The target was a DUF4442 domain-containing protein from a Xanthomonadales bacterium.

Target sequence: MSQNSESPGEKILATWKKLKDKPFGKYMFSRGVGKMAPYTGSIKALFTDLRPGYCRAFLKERKANKNHLNSIHAIALVNFGEVTSGLAVLSGMPSQVRGIVTQLEMEYIKKAKGNLTAECICDIPQVTDKLNYIVTTTIKDSSAEVVAIGTFHWLLSVRET

Starting minibinder: MARPRLKVKYLGAVADFFTDPDAEVPAEATATDADGKTRTRTFRTSPRSKNSREELAELAQEI

This is the structural model for those sequences.
């Protein structure tokens, strides 16, 4: 009798739990997230780990994501960091809380070449009306060197009922 | 020797962000390149639409 869950984060986490251990399940989950958020779908990130307050994702180097200097495009890194932060934050939210990014800052530390990993770790706050919640996604290359750091200001708001 | 940076701020009220998912709000974006030179653009966009990402991509092409 869990059909009355209305939270995007609760639905996302439930879907993750159903799919994560199946063949191609993480890939299917990741494509589903891309359909919900078109800017996420354009980069084709693969989510490898998800729980409330944590998300880890993988981005394969692809020509479609690269700039003319043969490194992964600055806005692809924004999209990668934002979606990773969104899954980390929203997977921990109850059904009445919705969220959107209202401000972001990116710091580009090293040219992003090769396959990348993003990771966001955050606490799950209590939201009673609205909350501006700031989280950071770290993006690393295959040598575990940081290539970019994204800071995402999530506006979390209780739905009116 | 400056690190390239991008800042984007969407300048809407809380109701603007949640009432219509495609609603456009004012936005301000600043890109800083490796030489420390900044470029700032203001535009109207939705934080959820791909048009917002295309305008940001043009601003950030020097990064």
């Amino acid at each position: 009798m869990s059909q009355n869950s209305e939270s995007p984060g609760e639905k996302i986490l439930a879907t993750w739990k159903k799919l994560k251990d199946k063949p191609f399940g993480k890939y299917m989950f990741s494509r589903g997230v891309g359909k919900m958020a078109p800017y996420t779908g354009s980069i084709k990130a693969l989510f490898t780990d998800l729980r409330p307050g944590y998300c880890r994702a993988f981005l394969k180097e692809r020509k479609a994501n690269k700039n003319h200097l043969n490194s992964i495009h600055a806005i692809a890194l924004v999209n990668f960091g934002e979606v990773t932060s969104g899954l980390a934050v929203l997977s921990g939210m109850p059904s009445q809380v919705r969220g959107i990014v209202t401000q972001l800052e990116m710091e580009y530390i090293k040219k992003a070449k090769g396959n990348l990993t993003a990771e966001c770790i955050c606490d799950i706050p209590q939201v009673t009306d609205k909350l501006n919640y700031i989280v950071t996604t770290t993006i690393k290359d295959s040598s575990a060197e940081v290539v970019a750091i994204g800071t995402f200001h999530w506006l979390l708001s209780v739905r009116e009922t | 020797m400056a690190r390239p940076r991008l800042k984007v701020k969407y300048l809407g009220a809380v109701a603007d962000f949640f009432t219509d998912p495609d609603a456009e709000v004012p936005a301000e974006a600043t890109a800083t390149d490796a030489d420390g030179k900044t470029r700032t653009r203001t535009f109207r966009t939705s934080p959820r639409s791909k048009n917002s990402r295309e305008e940001l991509a043009e601003l950030a092409q020097e990064i």

All structures and binding outcomes here were computed predictions, with no experiment behind them.

## Step 1: Positions 60 and 61

The predicted outcome of p.Ala60Glu and p.Gln61Asn was a large loss of target engagement. The binder's Ala60, in its second helix, had rested against target Ile75. In an altered pose, Glu60 only grazed target Lys110 and Lys111, while Asn61 met target Leu69 and hydrogen-bonded to Lys111. A charged group may have suited the greasy Ile75 surface poorly.

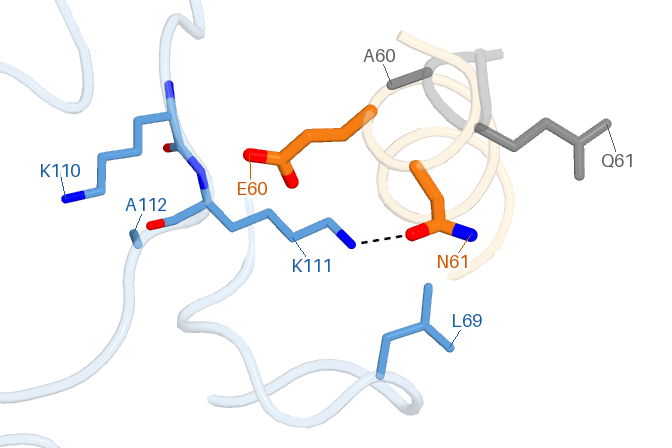
The p.Ala60Glu and p.Gln61Asn swaps near target Leu69, Lys110 and Lys111, with old side chains gray, new ones orange and target residues blue. Each close-up shows one of several predicted models, with close polar atoms joined by dashes; the text counts only contacts that most of the models share.

## Step 2: Positions 3, 14 and 53

Modeling suggested that, upon p.Arg3Lys, p.Val14Ile and p.Arg53Gln, the binder lost much of its affinity. Its Arg3 had formed a salt bridge with target Glu107. Its Arg53 had formed another with Glu82, hydrogen-bonded to Asn79 and leaned on Tyr39 and Ile75. Both bridges vanished in a new pose, where Lys3 found no lasting partner and the neutral Gln53 lay by target Asn67, His73 and Ala74.

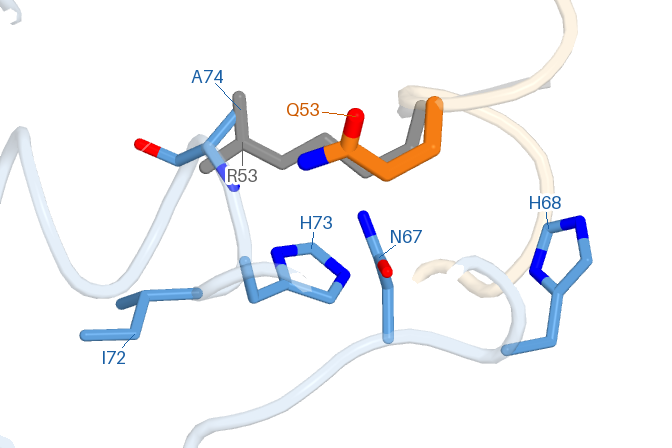
The p.Arg53Gln swap near target Asn67, His73 and Ala74.

## Step 3: Positions 9, 18 and 53

Versus the current lead, still the starting design, a variant with p.Lys9Arg, p.Phe18Leu and p.Arg53Gln was predicted to bind worse. Phe18, in the binder's first helix, had covered target Arg98, Gly99, Ile100, Leu155 and Ser157. The binder docked differently, placing Leu18 by target Glu82, Val101 and Leu104. Losing both the broad ring and the Arg53 charge may have unmoored it.

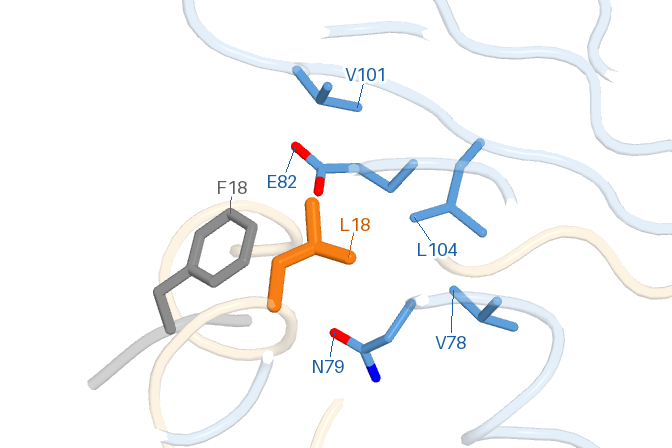
The p.Phe18Leu swap near target Glu82, Val101 and Leu104.

## Step 4: Positions 6 and 18

Introduced together, p.Leu6Glu and p.Phe18Ala were a severe setback for predicted binding, and no reliable pose emerged. The binder's Leu6 had shared backbone hydrogen bonds with target Met106, part of a pairing between the binder's first strand and a target strand. A charge within that pairing, the removal of the Phe18 ring, or both could have been responsible.

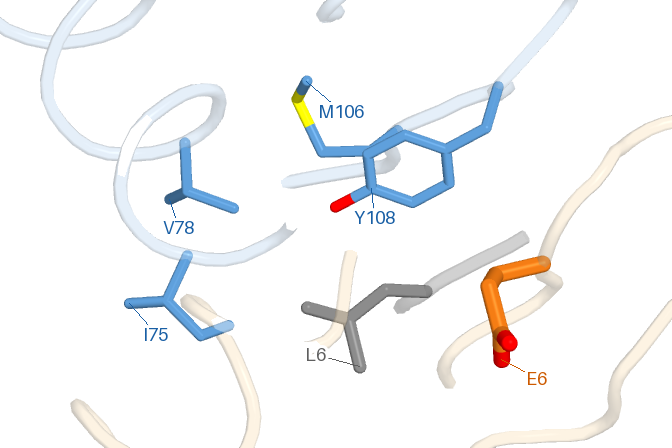
The p.Leu6Glu swap, overlaid on the earlier pose, near target Met106 and Tyr108.

## Step 5: Positions 6, 8 and 9

With p.Leu6Met, p.Val8Ser and p.Lys9Asn on the binder, predicted affinity fell far below the current lead's. The model could not place this variant with confidence. All three swaps lay in the pairing strand, where the binder's Val8 had contacted target Leu104 and its Lys9 target Gln103. Serine and asparagine favor strands less than valine does, so the pairing may have weakened.

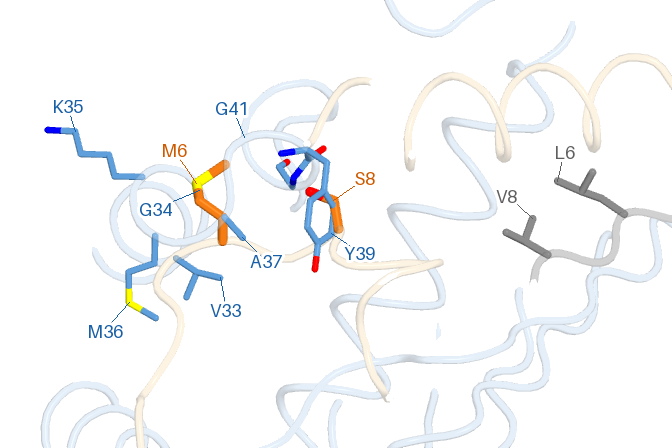
The p.Leu6Met and p.Val8Ser swaps, overlaid on the earlier pose, near target Met36, Ala37 and Tyr39.

## Step 6: Positions 6, 56 and 57

In terms of modeled binding, p.Leu6Arg, p.Leu56Val and p.Ala57Ile put the variant far behind the current lead. Again there was no trustworthy pose. The binder's Leu56 and, faintly, Ala57 had touched target Ile75, and their beta-branched replacements were less suited to a helix. Every replacement of Leu6 had now accompanied a lost pose, though always alongside other swaps.

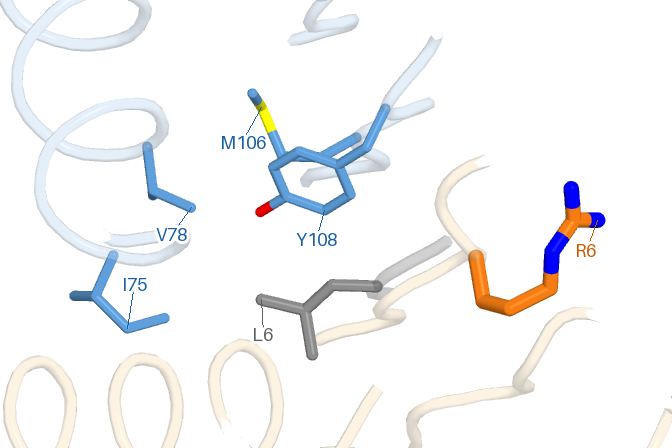
The p.Leu6Arg swap, overlaid on the earlier pose, near target Met106 and Tyr108.

## Step 7: Positions 18 and 53

The computed outcome of p.Phe18Glu and p.Arg53Lys was a heavy loss, with no dependable placement on the target. Glutamate brought a charge to the binder position that had covered target Ile100 and Leu155. Lysine kept the positive charge of Arg53 but lacked the forked guanidinium group, which may have been needed to engage target Asn79 and Glu82 together.

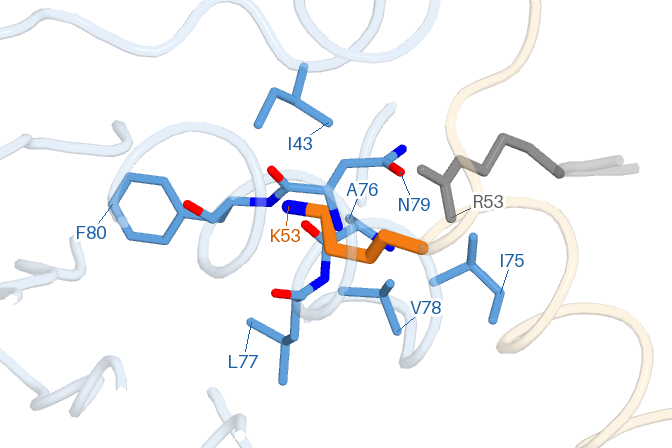
The p.Arg53Lys swap, overlaid on the earlier pose, near target Ile75, Val78 and Asn79.

## Step 8: Positions 4 and 18

Modeling suggested that p.Pro4Phe and p.Phe18Ser cost the binder affinity. Its Phe4 kept the backbone hydrogen bond and packing that proline had made with target Tyr108, but Ser18 merely brushed target Arg98. The pose shifted, and the binder's Arg3 lost its bridge to target Glu107. Serine was probably too small to cover the patch left by the ring.

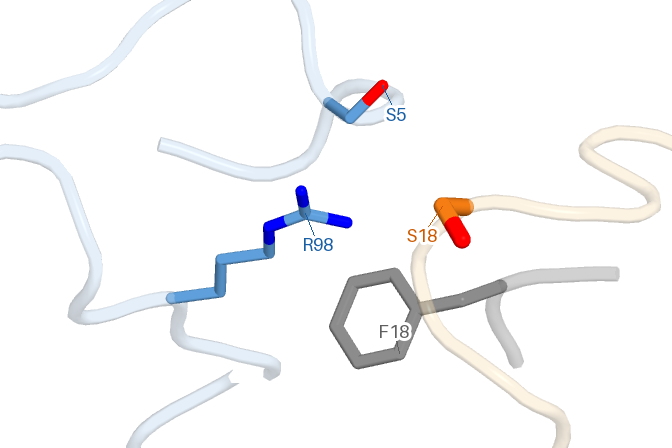
The p.Phe18Ser swap near target Ser5 and Arg98.

## Step 9: Positions 8 and 56

Versus the current lead, a variant with p.Val8Ile and p.Leu56Pro was predicted to bind better. The binder's Ile8 preserved the backbone pairing and packing with target Leu104, and its Leu6 gained contact with target Tyr108. Pro56, however, scarcely reached target Ile75, and the binder's Ile63 lost a hydrogen bond to target Lys111. Isoleucine may have filled the strand interface more snugly, although neither swap was tested alone. Both were carried forward.

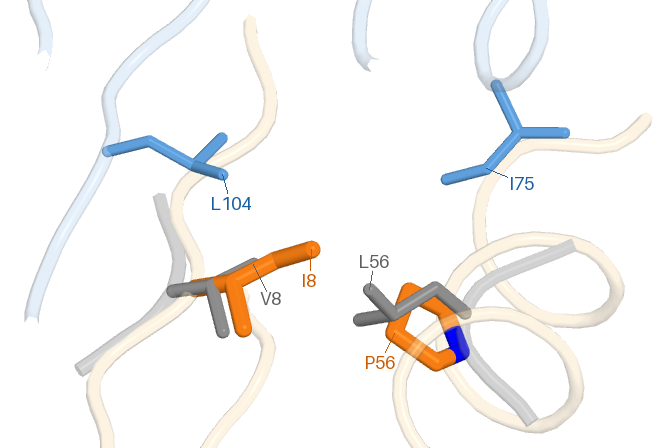
The p.Val8Ile and p.Leu56Pro swaps near target Ile75 and Leu104.

## Step 10: Positions 3 and 49

Introduced into this new lead, p.Arg3Ile and p.Ser49Val were a major setback for predicted binding. The binder's Ile3 could form no salt bridge with target Glu107. Its Ser49 had lain lightly against target Tyr39, whereas Val49, in a different pose, met Asn65, His73 and Ala76. Those new contacts apparently did not make up for the old arrangement.

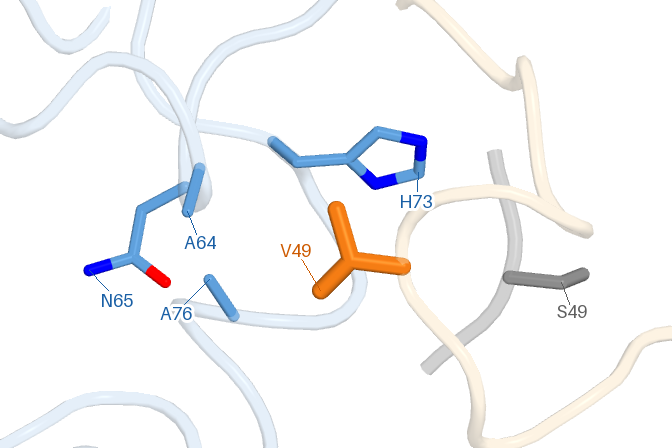
The p.Ser49Val swap near target Asn65, His73 and Ala76.

## Step 11: Positions 7, 9 and 19

With p.Lys7Arg, p.Lys9His and p.Thr19Asp on the binder, predicted affinity rose above the current lead's. The binder's Arg7 stayed against target Glu105 but left Gln103, His9 took over lysine's contact with Gln103, and position 19 still had no steady partner. Its Phe17 gained target Leu155, while its Val14 slipped from target Lys130. These small changes did not clearly explain the gain. All three swaps were kept.

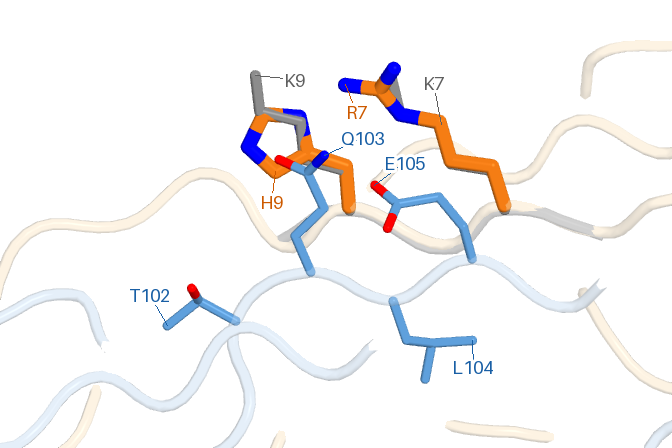
The p.Lys7Arg and p.Lys9His swaps near target Gln103 and Glu105.

## Step 12: Positions 14 and 18

In terms of expected binding, p.Val14Asp and p.Phe18Leu fell short of the current lead. Binder position 14 remained marginal. Leu18 still covered target Arg98, Gly99 and Ile100 and added a backbone hydrogen bond to Arg98, but no longer reached Leu155 or Ser157. The binder's Phe17 also lost target Thr102 and Leu155, suggesting that the two rings worked best as a pair.

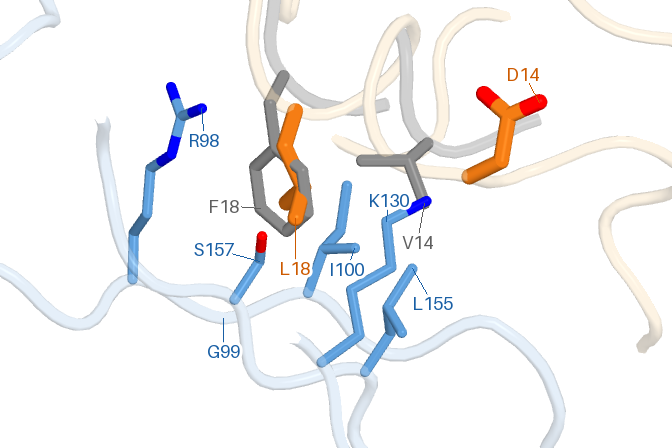
The p.Phe18Leu and p.Val14Asp swaps near target Arg98, Ile100 and Leu155.

## Step 13: Positions 3 and 8

The predicted outcome of p.Arg3Glu and p.Ile8Tyr was a steep loss of engagement. The binder's Glu3 sat close to target Glu107, replacing a salt bridge with a probable repulsion. Tyr8 held the pairing with target Leu104, but the binder's Phe17 lost target Thr102 and Leu155, and its Arg48 lost Ile100. The bulkier ring may have disturbed the surrounding fit.

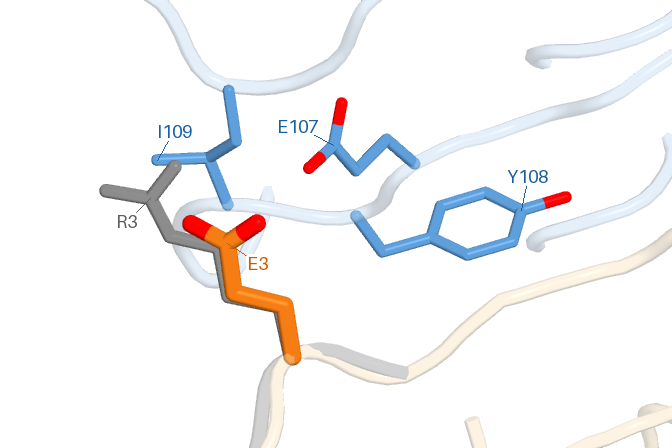
The p.Arg3Glu swap near target Glu107 and Ile109.

## Step 14: Positions 15, 44 and 51

Modeling suggested that, upon p.Ala15Pro, p.Arg44Tyr and p.Asn51Phe, the binder lost affinity. None of the original residues had touched the target steadily. Phe51 now lay against target Tyr39 and Leu104, and the binder's Lys50 bridged to target Glu82, but Phe17 and Phe18 both shed contacts. Pro15 may have distorted the helix that carried them.

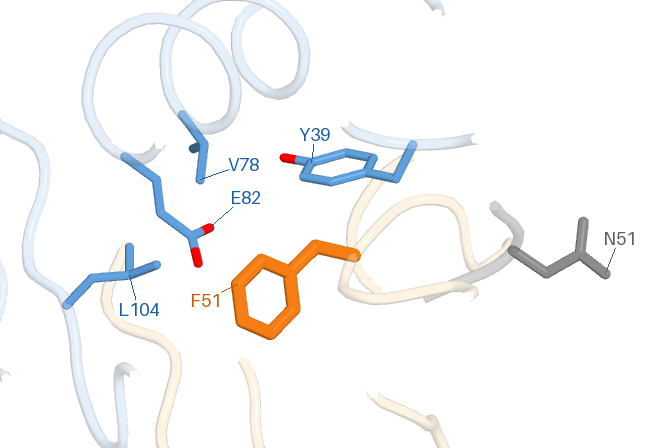
The p.Asn51Phe swap near target Tyr39 and Leu104.

## Step 15: Positions 4, 8 and 17

Versus the current lead, a variant with p.Pro4His, p.Ile8Tyr and p.Phe17Tyr was predicted to bind far worse. The binder's His4 and Tyr8 maintained the pairing with target Tyr108 and Leu104. Its Tyr17 kept only target Ile100, however, and its Phe18 came away from Leu155 and Ser157. Either the added hydroxyl at 17 or the bulk at 8 could have unseated the rings.

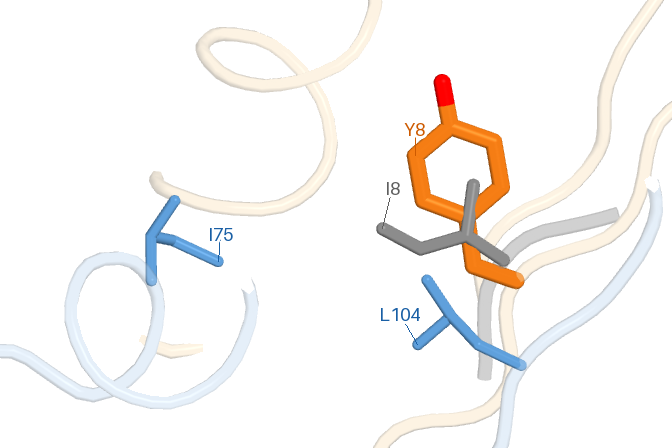
The p.Ile8Tyr swap near target Ile75 and Leu104.

## Step 16: Positions 53, 61 and 63

Introduced together, p.Arg53Glu, p.Gln61Arg and p.Ile63Val were a large setback for modeled binding. Of the Arg53 network, the binder's Glu53 retained only a faint touch on target Asn79, probably in part because target Glu82 repelled it. The binder's Lys50 bridged to Glu82 instead, without rescuing the design. Arg61 found no steady partner, and the shorter Val63 kept target Tyr108 but lost Ala74.

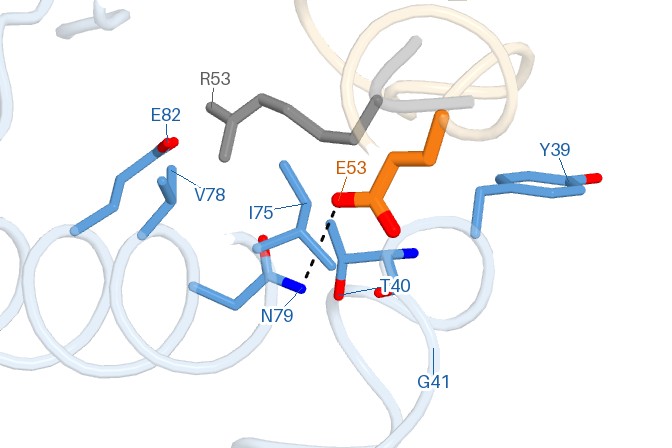
The p.Arg53Glu swap near target Tyr39, Asn79 and Glu82.

## Step 17: Positions 3 and 10

With p.Arg3Ile and p.Tyr10Gln on the binder, computed affinity dropped well below the current lead's. The binder's Ile3 still lay against target Glu107 and Ile109, but without the salt bridge. Gln10 kept the pairing with target Thr102, while the binder's Phe17 and Arg48 lost contacts. Packing alone seemed insufficient at position 3, though the missing Tyr10 ring may also have mattered.

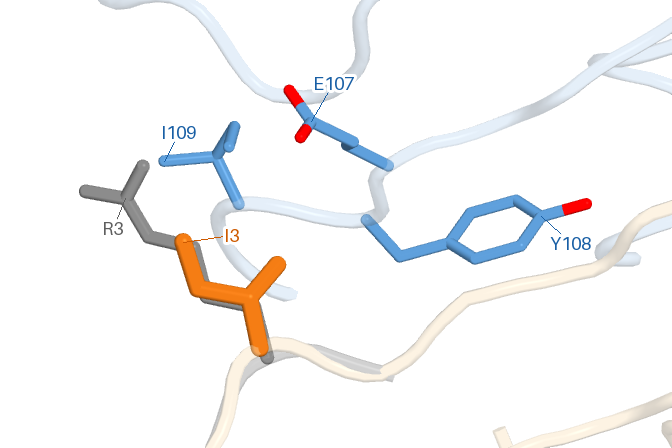
The p.Arg3Ile swap near target Glu107 and Ile109.

## Step 18: Positions 8 and 57

In terms of predicted binding, p.Ile8Met and p.Ala57Met were a retreat from the current lead. The binder's Met8 still paired with target Leu104, and Met57 added target His73 to alanine's contact with Ile75. Yet the binder's Phe17 again lost target Thr102 and Leu155, and its Arg48 lost Ile100. Flexible methionine may have braced the strand less well than branched isoleucine.

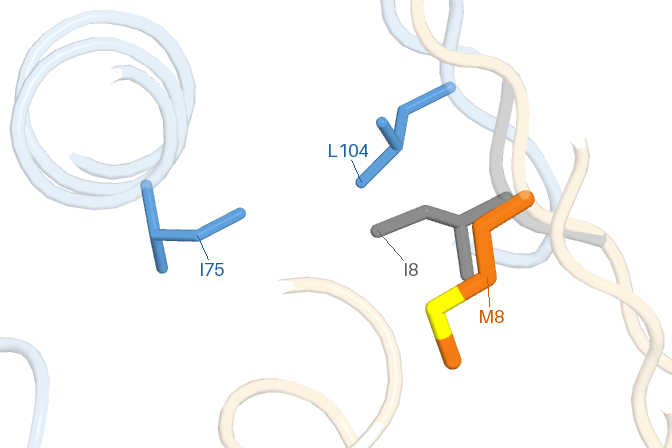
The p.Ile8Met swap near target Ile75 and Leu104.

## Step 19: Positions 18 and 53

The modeled outcome of p.Phe18Leu and p.Arg53Leu was a loss of engagement. The binder's Leu18 packed only against target Ile100, with a backbone hydrogen bond to Arg98. Leu53 still met target Tyr39 and Ile75 and gained a backbone bond to Tyr39, but the polar links to Asn79 and Glu82 were gone. Leucine appeared to reproduce only part of each original residue's role.

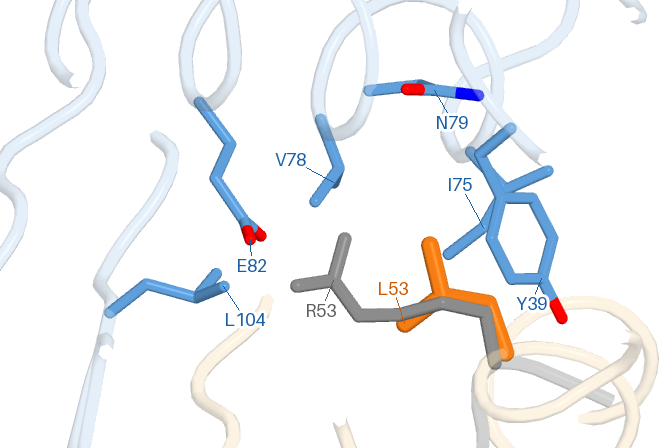
The p.Arg53Leu swap near target Tyr39, Ile75, Asn79 and Glu82.

## The resulting design

The best design came from step 11 and carried p.Lys7Arg, p.Val8Ile, p.Lys9His, p.Thr19Asp and p.Leu56Pro. It was predicted to bind better than the start, with a confidently modeled interface.

Final sequence: MARPRLRIHYLGAVADFFDDPDAEVPAEATATDADGKTRTRTFRTSPRSKNSREEPAELAQEI

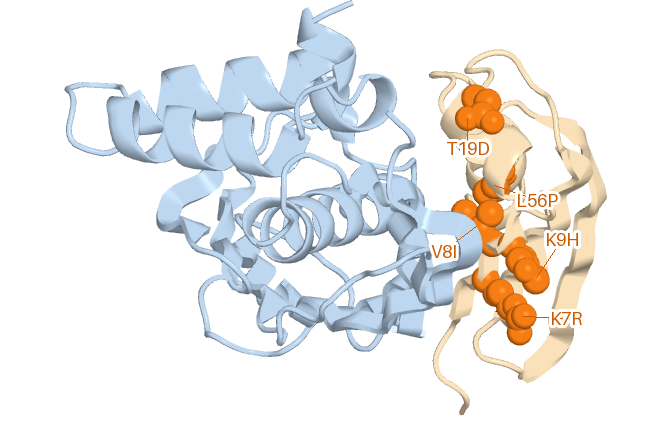
The final complex, with the target pale blue, the binder pale orange and side chains differing from the start as orange spheres.

## What the predictions favored

The predictions favored a binder whose residues 4, 6, 8 and 10 paired through the backbone with target Tyr108, Met106, Leu104 and Thr102. Leucine was preferred at 6 and a branched hydrophobic residue, best isoleucine, at 8.

Three anchors surrounded that strand. The binder's Arg3 supplied a positive charge for target Glu107. Its Phe17 and Phe18 laid nonpolar rings over target Ile100 and Leu155. Its Arg53 combined packing on target Tyr39 and Ile75 with polar bonds to Asn79 and Glu82.

The models disfavored acids facing Glu107 or Glu82, smaller or polar residues at 18, and serine, tyrosine or methionine at 8. Even variants with lysine at 3 or 53 fared poorly, and fresh contacts elsewhere never offset a lost anchor. Because every swap came with others, these preferences remained inferences from recurring patterns.